Biochemist: A histidine sits among leucines and isoleucines at this site on an Ig-like domain-containing protein from Bdelloidea, facing a helical minibinder.

The target sequence is: MFWTFFISFLLIITTSSSHIDINDENKPIIEALNTNVTVTSGHKAILICTFDSTNNDLSLSSSHQLIWIRQNYESNNADSLLAHNQDLLISDYRLIVQRTDTFYSLTITDVNIDDEGIYACEVNTQPPQKAFVHLYVQAQLESKALVHPEF

The starting binder is: NNMTLKENYEELVRRFPMRIKLLRMAGGNIERLIESGEDKKARIIQSLEYMEGVLDTMDEELEEFEAKL

Here is the predicted structure of the unmutated complex.
Amino acid sequence: MFWTFFISFLLIITTSSSHIDINDENKPIIEALNTNVTVTSGHKAILICTFDSTNNDLSLSSSHQLIWIRQNYESNNADSLLAHNQDLLISDYRLIVQRTDTFYSLTITDVNIDDEGIYACEVNTQPPQKAFVHLYVQAQLESKALVHPEF
Amino acid sequence: NNMTLKENYEELVRRFPMRIKLLRMAGGNIERLIESGEDKKARIIQSLEYMEGVLDTMDEELEEFEAKL
Repeated sequence: MFWTFFISFLLIITTSSSHIDINDENKPIIEALNTNVTVTSGHKAILICTFDSTNNDLSLSSSHQLIWIRQNYESNNADSLLAHNQDLLISDYRLIVQRTDTFYSLTITDVNIDDEGIYACEVNTQPPQKAFVHLYVQAQLESKALVHPEF
Repeated sequence: NNMTLKENYEELVRRFPMRIKLLRMAGGNIERLIESGEDKKARIIQSLEYMEGVLDTMDEELEEFEAKL
């Protein structure tokens, strides 16, 4: 191998690293449709991340990977992986994940108080981008549950 | 596909950090299932099979890249 070829290869690597470090702020941006979602227990929560498709030639391609994670409120526990692309990775029949060209959503049906927390969607852009959704769950009013025609 | 070698390298560098994250988080899911104390054998096996699939994909991506060198 010629010395000049080796030197040229090293220069390409270093130049590529510099280009890789170019500001990604002008690339597709992932963001939460609503950073705070409030739902009554027993109802449906829809967590949505959207992609900015208006600003560039770069849309998310099929090779981009998307995940849903749930952050653990307790600092001693690791975050939970819920979904990767269109695949749900936990056995929870209430969860539905959907990926389109314009949004990435996680739906939780029959929400309960234990579902409250911080959820994040993440995309493997360079650099990686995240968006956060805070899910708040309100207790269902007891009056509905206790109103019986019984006497 | 007609991607240049540089473009193939950049795709590999982009894909692998997420692959590694998926493996770590799937392992965390298994750890929580074990700590729950309930019989979760099927869920644990499912998570292990998912991790093996991720590893197989990474092996294939590396082999394809090496074949282009």

Structural biologist: That is the target's His84. All structures and binding effects here are computed and would need experimental confirmation. The binder positions we discuss run up to 50; higher numbers belong to the target.

Biochemist: The first step is L22V, where the binder's Leu22 rests against target Leu81 and His84. Is predicted binding up, down, or flat?

Structural biologist: Up, by a lot, and this becomes the reference for comparison. Valine keeps both contacts, while binder Met18 reaches Val123, Arg19 settles against Gln65, and Tyr50 hydrogen-bonds to Asp87. The smaller nonpolar side chain probably lets the helices seat better.

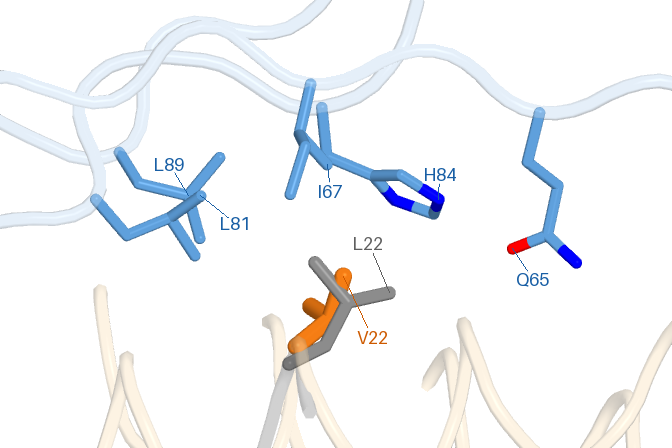
L22V near Leu81 and His84, with the old side chain gray, the new one orange and target residues blue. Dashes in these pictures mark polar contacts in a single prediction; a bond that most other predictions lack is treated as absent in the text.

Biochemist: Tyr50 hydrogen-bonds to His84 and Asp87 and touches Leu89. Does Y50L enhance binding?

Structural biologist: No, predicted binding falls sharply. The binder cannot be placed reliably, perhaps because leucine supplies neither the broad ring nor its hydroxyl.

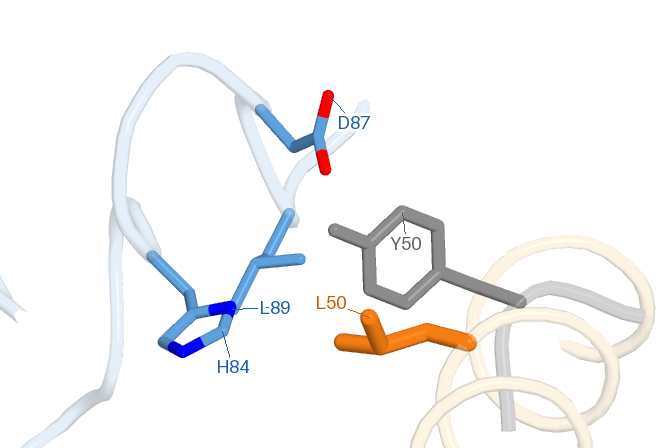
Y50L beside target His84, Asp87 and Leu89.

Biochemist: Lys21 lies against Ile67 and forms a salt bridge with Glu122, close to the target's Lys130. Is K21S expected to enhance or reduce affinity?

Structural biologist: Expected to reduce it greatly. Serine makes no lasting contact, and binder Met25 loses Asp79. Lysine's salt bridge and packing apparently outweigh any repulsion from Lys130.

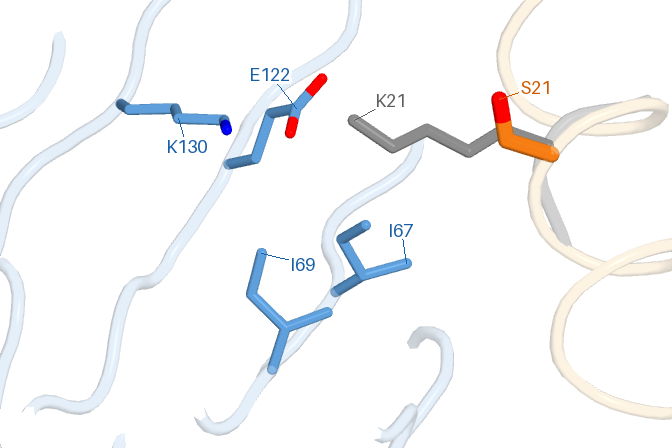
K21S with target Ile67, Glu122 and Lys130.

Biochemist: Glu11 grazes Ser63, while Arg32 touches Ser80 and hydrogen-bonds to the backbone of Ala78 and Asp79. Classify binding after E11K/R32L as increased, decreased, or unchanged.

Structural biologist: Greatly decreased in the prediction, with no dependable bound arrangement. Losing arginine's hydrogen bonds could matter, but so could the charge reversal at 11.

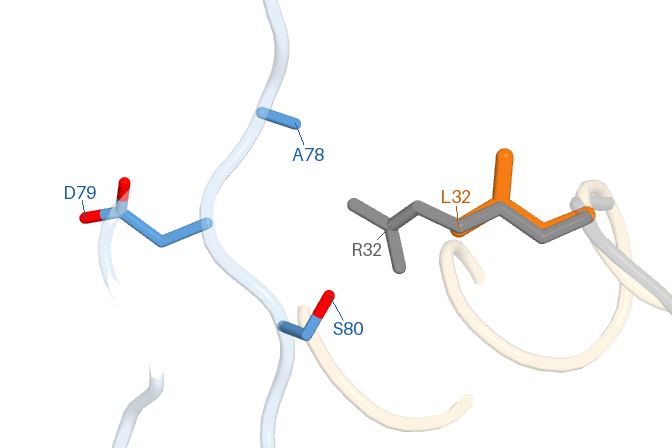
R32L overlaid on the earlier pose, near target Ala78, Asp79 and Ser80.

Biochemist: Arg15 hydrogen-bonds through its backbone to Gln65, and Tyr50 still engages His84, Asp87 and Leu89. Does R15N/Y50F cost us anything?

Structural biologist: No cost; predicted binding holds, and the reference stays. Asn15 adds hydrogen bonds to Gln65 and Asn124. Phe50 loses tyrosine's hydrogen bonds but lies against Leu81, His84 and Leu89. Given the leucine result, the ring may matter most, although Asn15 could be masking a loss.

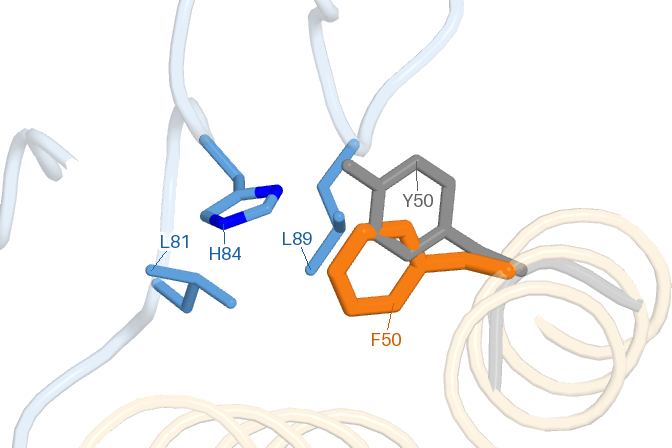
Y50F near target Leu81, His84 and Leu89, with the old binder overlaid on the new pose.

Biochemist: Ser47, on the second helix, only brushes Leu89. What is the net effect of S47L?

Structural biologist: A predicted net gain, so it joins the reference. Leu47 nestles against Leu89, though binder Val22 loses Leu81. A larger nonpolar partner probably buries Leu89 better.

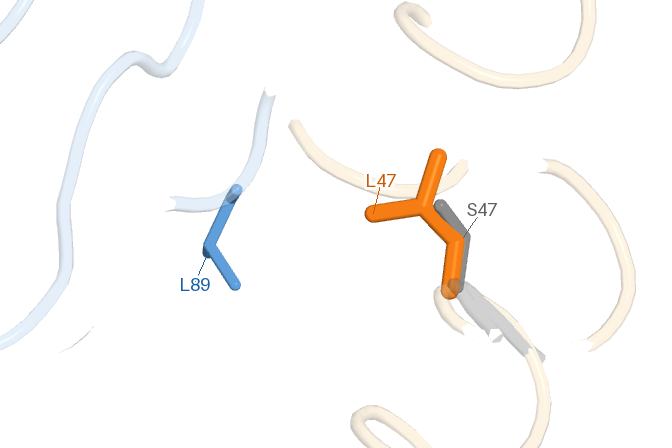
S47L beside target Leu89, with the old binder overlaid on the new pose.

Biochemist: Arg19 leans on Gln65. Up, down, or flat for R19Y?

Structural biologist: Flat, as modelled, so arginine stays. Tyrosine leans on the same glutamine, suggesting that this contact needs no positive charge.

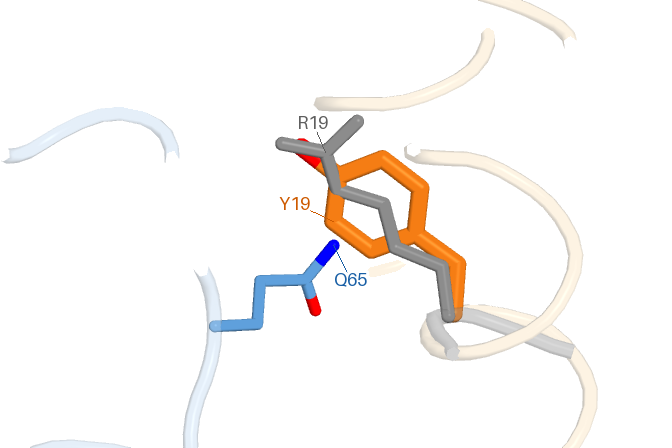
R19Y beside target Gln65.

Biochemist: In this reference, Arg14 rests on Thr125. Does R14P enhance binding?

Structural biologist: No, it reduces predicted binding. Proline touches Gln126 instead. It lacks arginine's reach and hydrogen-bond donors, and may also strain the first helix.

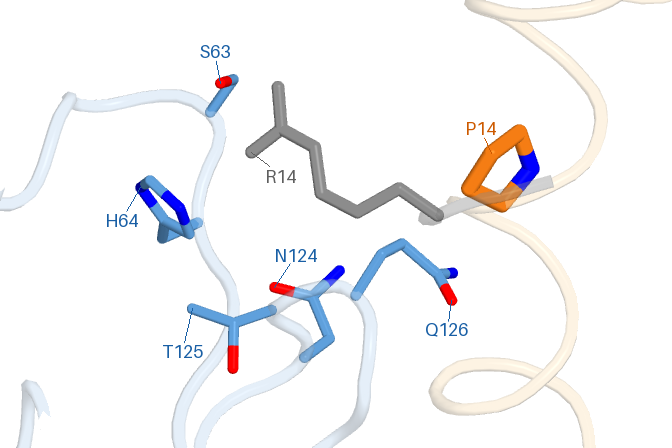
R14P near target Asn124, Thr125 and Gln126.

Biochemist: Arg15 has its backbone bond to Gln65, and Pro17 has no stable target partner. Is R15N/P17K expected to enhance or reduce affinity?

Structural biologist: Expected to enhance it, and both replacements enter the reference. Asn15 adds hydrogen bonds to Gln65 and Asn124, while Lys17 skims Gln126. Binder Glu11 now bonds to Ser63, and Arg14 gains contacts with His64 and Asn124. The richer polar network may help, as may removing a helical proline, but neither replacement is tested alone.

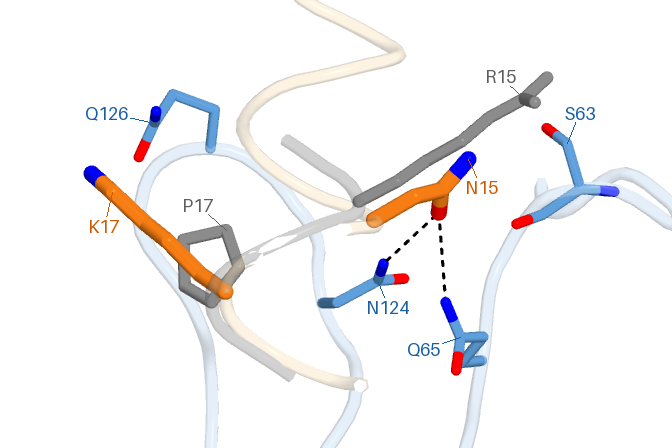
R15N/P17K with target Ser63, Gln65, Asn124 and Gln126.

Biochemist: Arg14 now hydrogen-bonds to Ser63, His64 and Asn124, and Met18 sits among Gln65, Ile67, Glu122 and Asn124. How would you classify binding after R14D/M18F?

Structural biologist: Predicted to be greatly decreased. Asp14 shifts to Gln126, and binder Glu11 and Asn15 lose their bonds to Ser63 and Gln65, respectively. Phe18 adds contacts with Leu66 and Val123, so touching more residues is no guarantee. The disrupted network, the rigid ring, or both could be responsible.

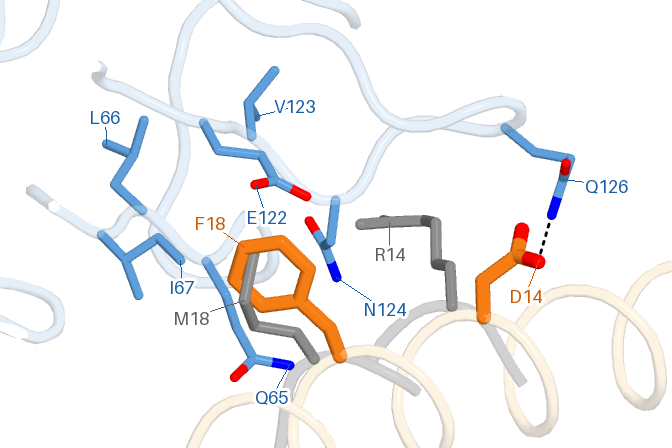
R14D/M18F with target Gln65, Ile67, Glu122, Asn124 and Gln126.

Biochemist: Arg43 touches and hydrogen-bonds to Ser91. Does R43M cost us anything?

Structural biologist: No cost is predicted, but the reference keeps arginine. Methionine lies along Leu89, Ile90 and Ser91, plausibly making up for the hydrogen bond with nonpolar contact.

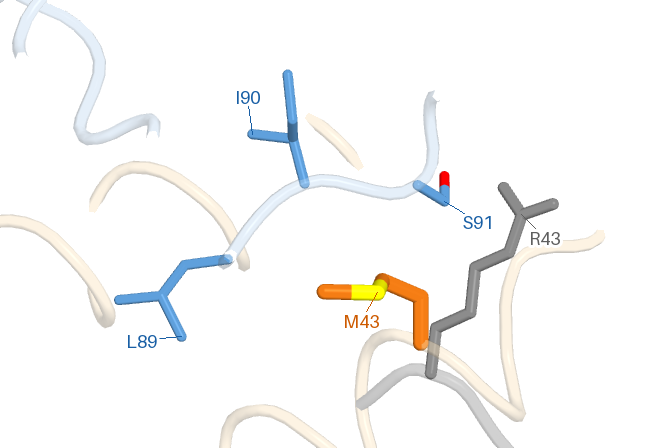
R43M alongside target Leu89, Ile90 and Ser91.

Biochemist: Asn29 hydrogen-bonds to the backbone of Leu81 and Leu89. What is the net effect of N29Q?

Structural biologist: No net effect on computed binding, and asparagine stays. Glutamine makes the same bonds, so either amide seems to fit.

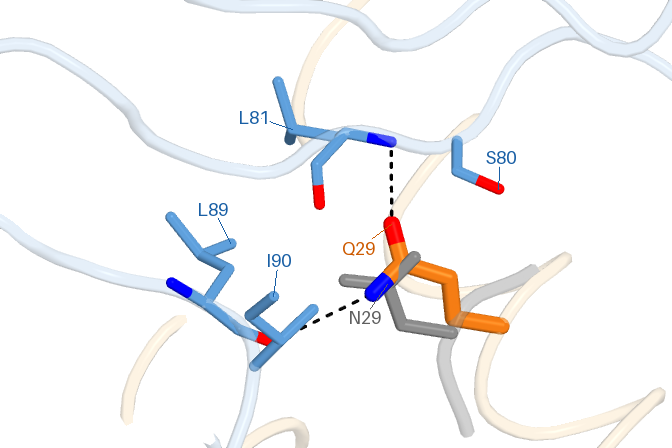
N29Q near target Leu81 and Leu89.

Biochemist: Next is R14G/R19H, with Arg14 bonded to Ser63, His64 and Asn124, and Arg19 against Gln65. Up, down, or flat?

Structural biologist: Down, in the prediction. Gly14 scarcely reaches Asn124 and Gln126. His19 hydrogen-bonds to Gln65, while binder Asn15 loses its side-chain bond there. Since proline at 14 also hurts, losing Arg14 is the likelier cause, though this pair cannot establish that.

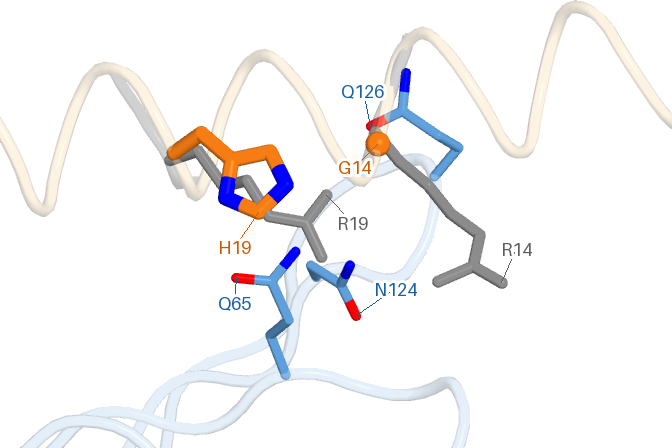
R14G/R19H near target Gln65, Asn124 and Gln126, with the old binder overlaid on the new pose.

Biochemist: Met25 fits against Ile69, Asp79 and Leu81. Does M25V enhance binding?

Structural biologist: No, modelled binding drops steeply. Valine touches Leu81 and Leu89 but misses Ile69 and Asp79, and binder Lys21 leaves Ile67. This position seems to need methionine's length and flexibility.

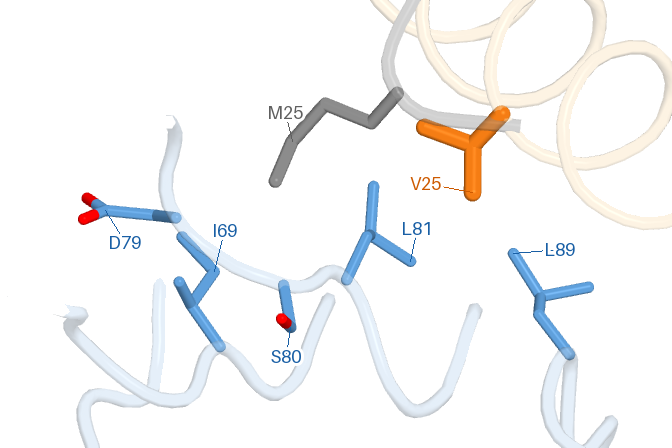
M25V among target Ile69, Asp79, Leu81 and Leu89.

Biochemist: Asn8 makes no persistent contact with the target. Is N8Q expected to enhance or reduce affinity?

Structural biologist: Expected to do neither, and it is not kept. Glutamine finds no partner either, probably because the position lies outside the interface.

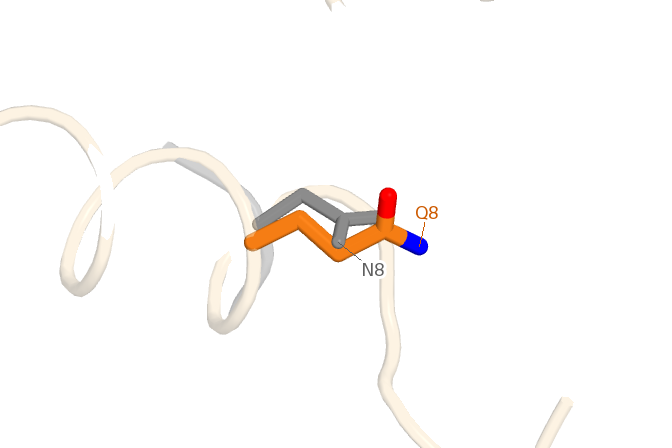
N8Q with the old binder overlaid on the new pose and no target residue near enough to draw.

Biochemist: Asn15 hydrogen-bonds to Gln65 and Asn124. Is binding increased, decreased, or unchanged with N15D?

Structural biologist: Essentially unchanged in the prediction, so asparagine remains. Aspartate keeps the backbone bond to Gln65 and the bond to Asn124, suggesting that the side-chain bond to Gln65 is dispensable.

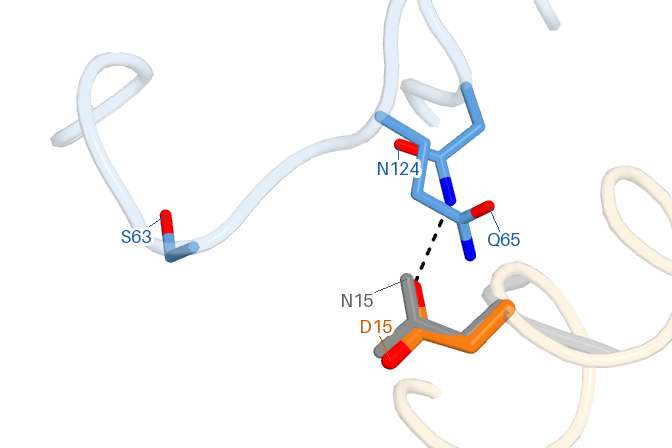
N15D with target Ser63, Gln65 and Asn124.

Biochemist: Arg19 still rests on Gln65. Does R19N cost us anything?

Structural biologist: No, computed binding holds, and the reference stands. Asn19 hydrogen-bonds to Gln65, while binder Glu11, Arg14 and Asn15 lose hydrogen bonding, so the changes may offset each other.

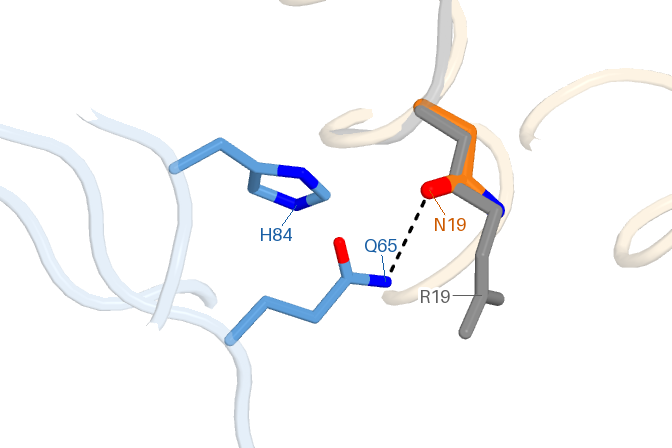
R19N near target Gln65 and His84.

Biochemist: Val22 sits against His84. What is the net effect of V22D?

Structural biologist: A large predicted loss, with no trustworthy placement of the binder. Burying a carboxylate near Ile67, Leu81 and Leu89 would probably strip away its water with little compensation.

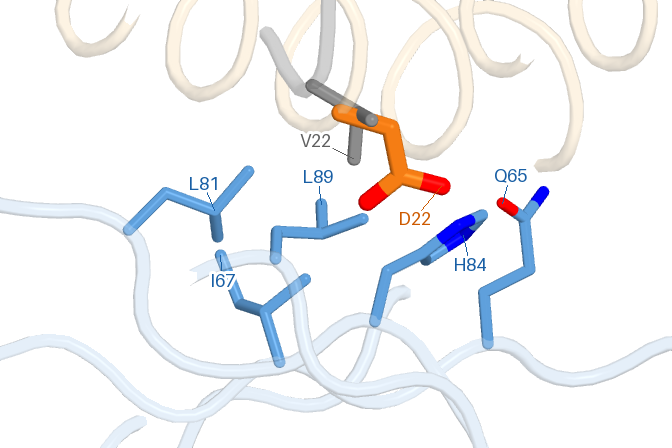
V22D overlaid on the earlier pose, among target Ile67, Leu81, His84 and Leu89.

Biochemist: Which design ranks best overall?

Structural biologist: The one carrying R15N/P17K/L22V/S47L, predicted to bind far better than the start.

Its sequence is: NNMTLKENYEELVRNFKMRIKVLRMAGGNIERLIESGEDKKARIIQLLEYMEGVLDTMDEELEEFEAKL

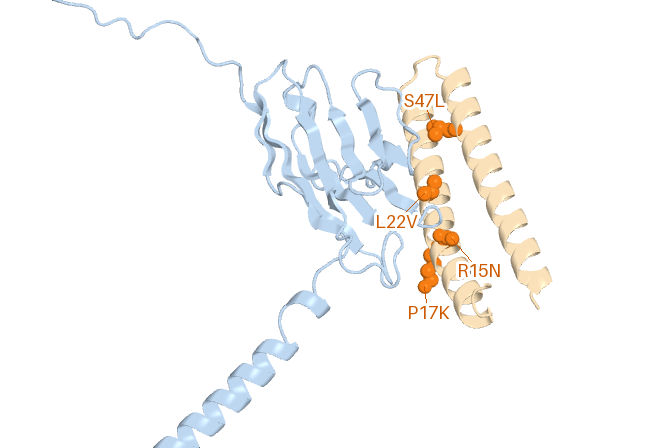
The final complex, with the target pale blue, the binder pale orange and side chains that differ from the start as orange spheres.

Biochemist: So what does this target want from a binder?

Structural biologist: The predictions favor a nonpolar center with carefully sized side chains: compact valine at 22 against His84, long methionine at 25 reaching Ile69, and leucine at 47 on Leu89. They also favor an aromatic ring at 50, lysine at 21 paired with Glu122, and arginine at 14 among the target's polar loops. Asn15 and Lys17 are favored together. Glu11, Met18 and Arg32 seem worth keeping, although they are only replaced in pairs. Positions 8, 19, 29 and 43 tolerate the single replacements tried.

The predictions argue against a negative charge at 22, shorter side chains at 21 or 25, leucine at 50, and proline at 14.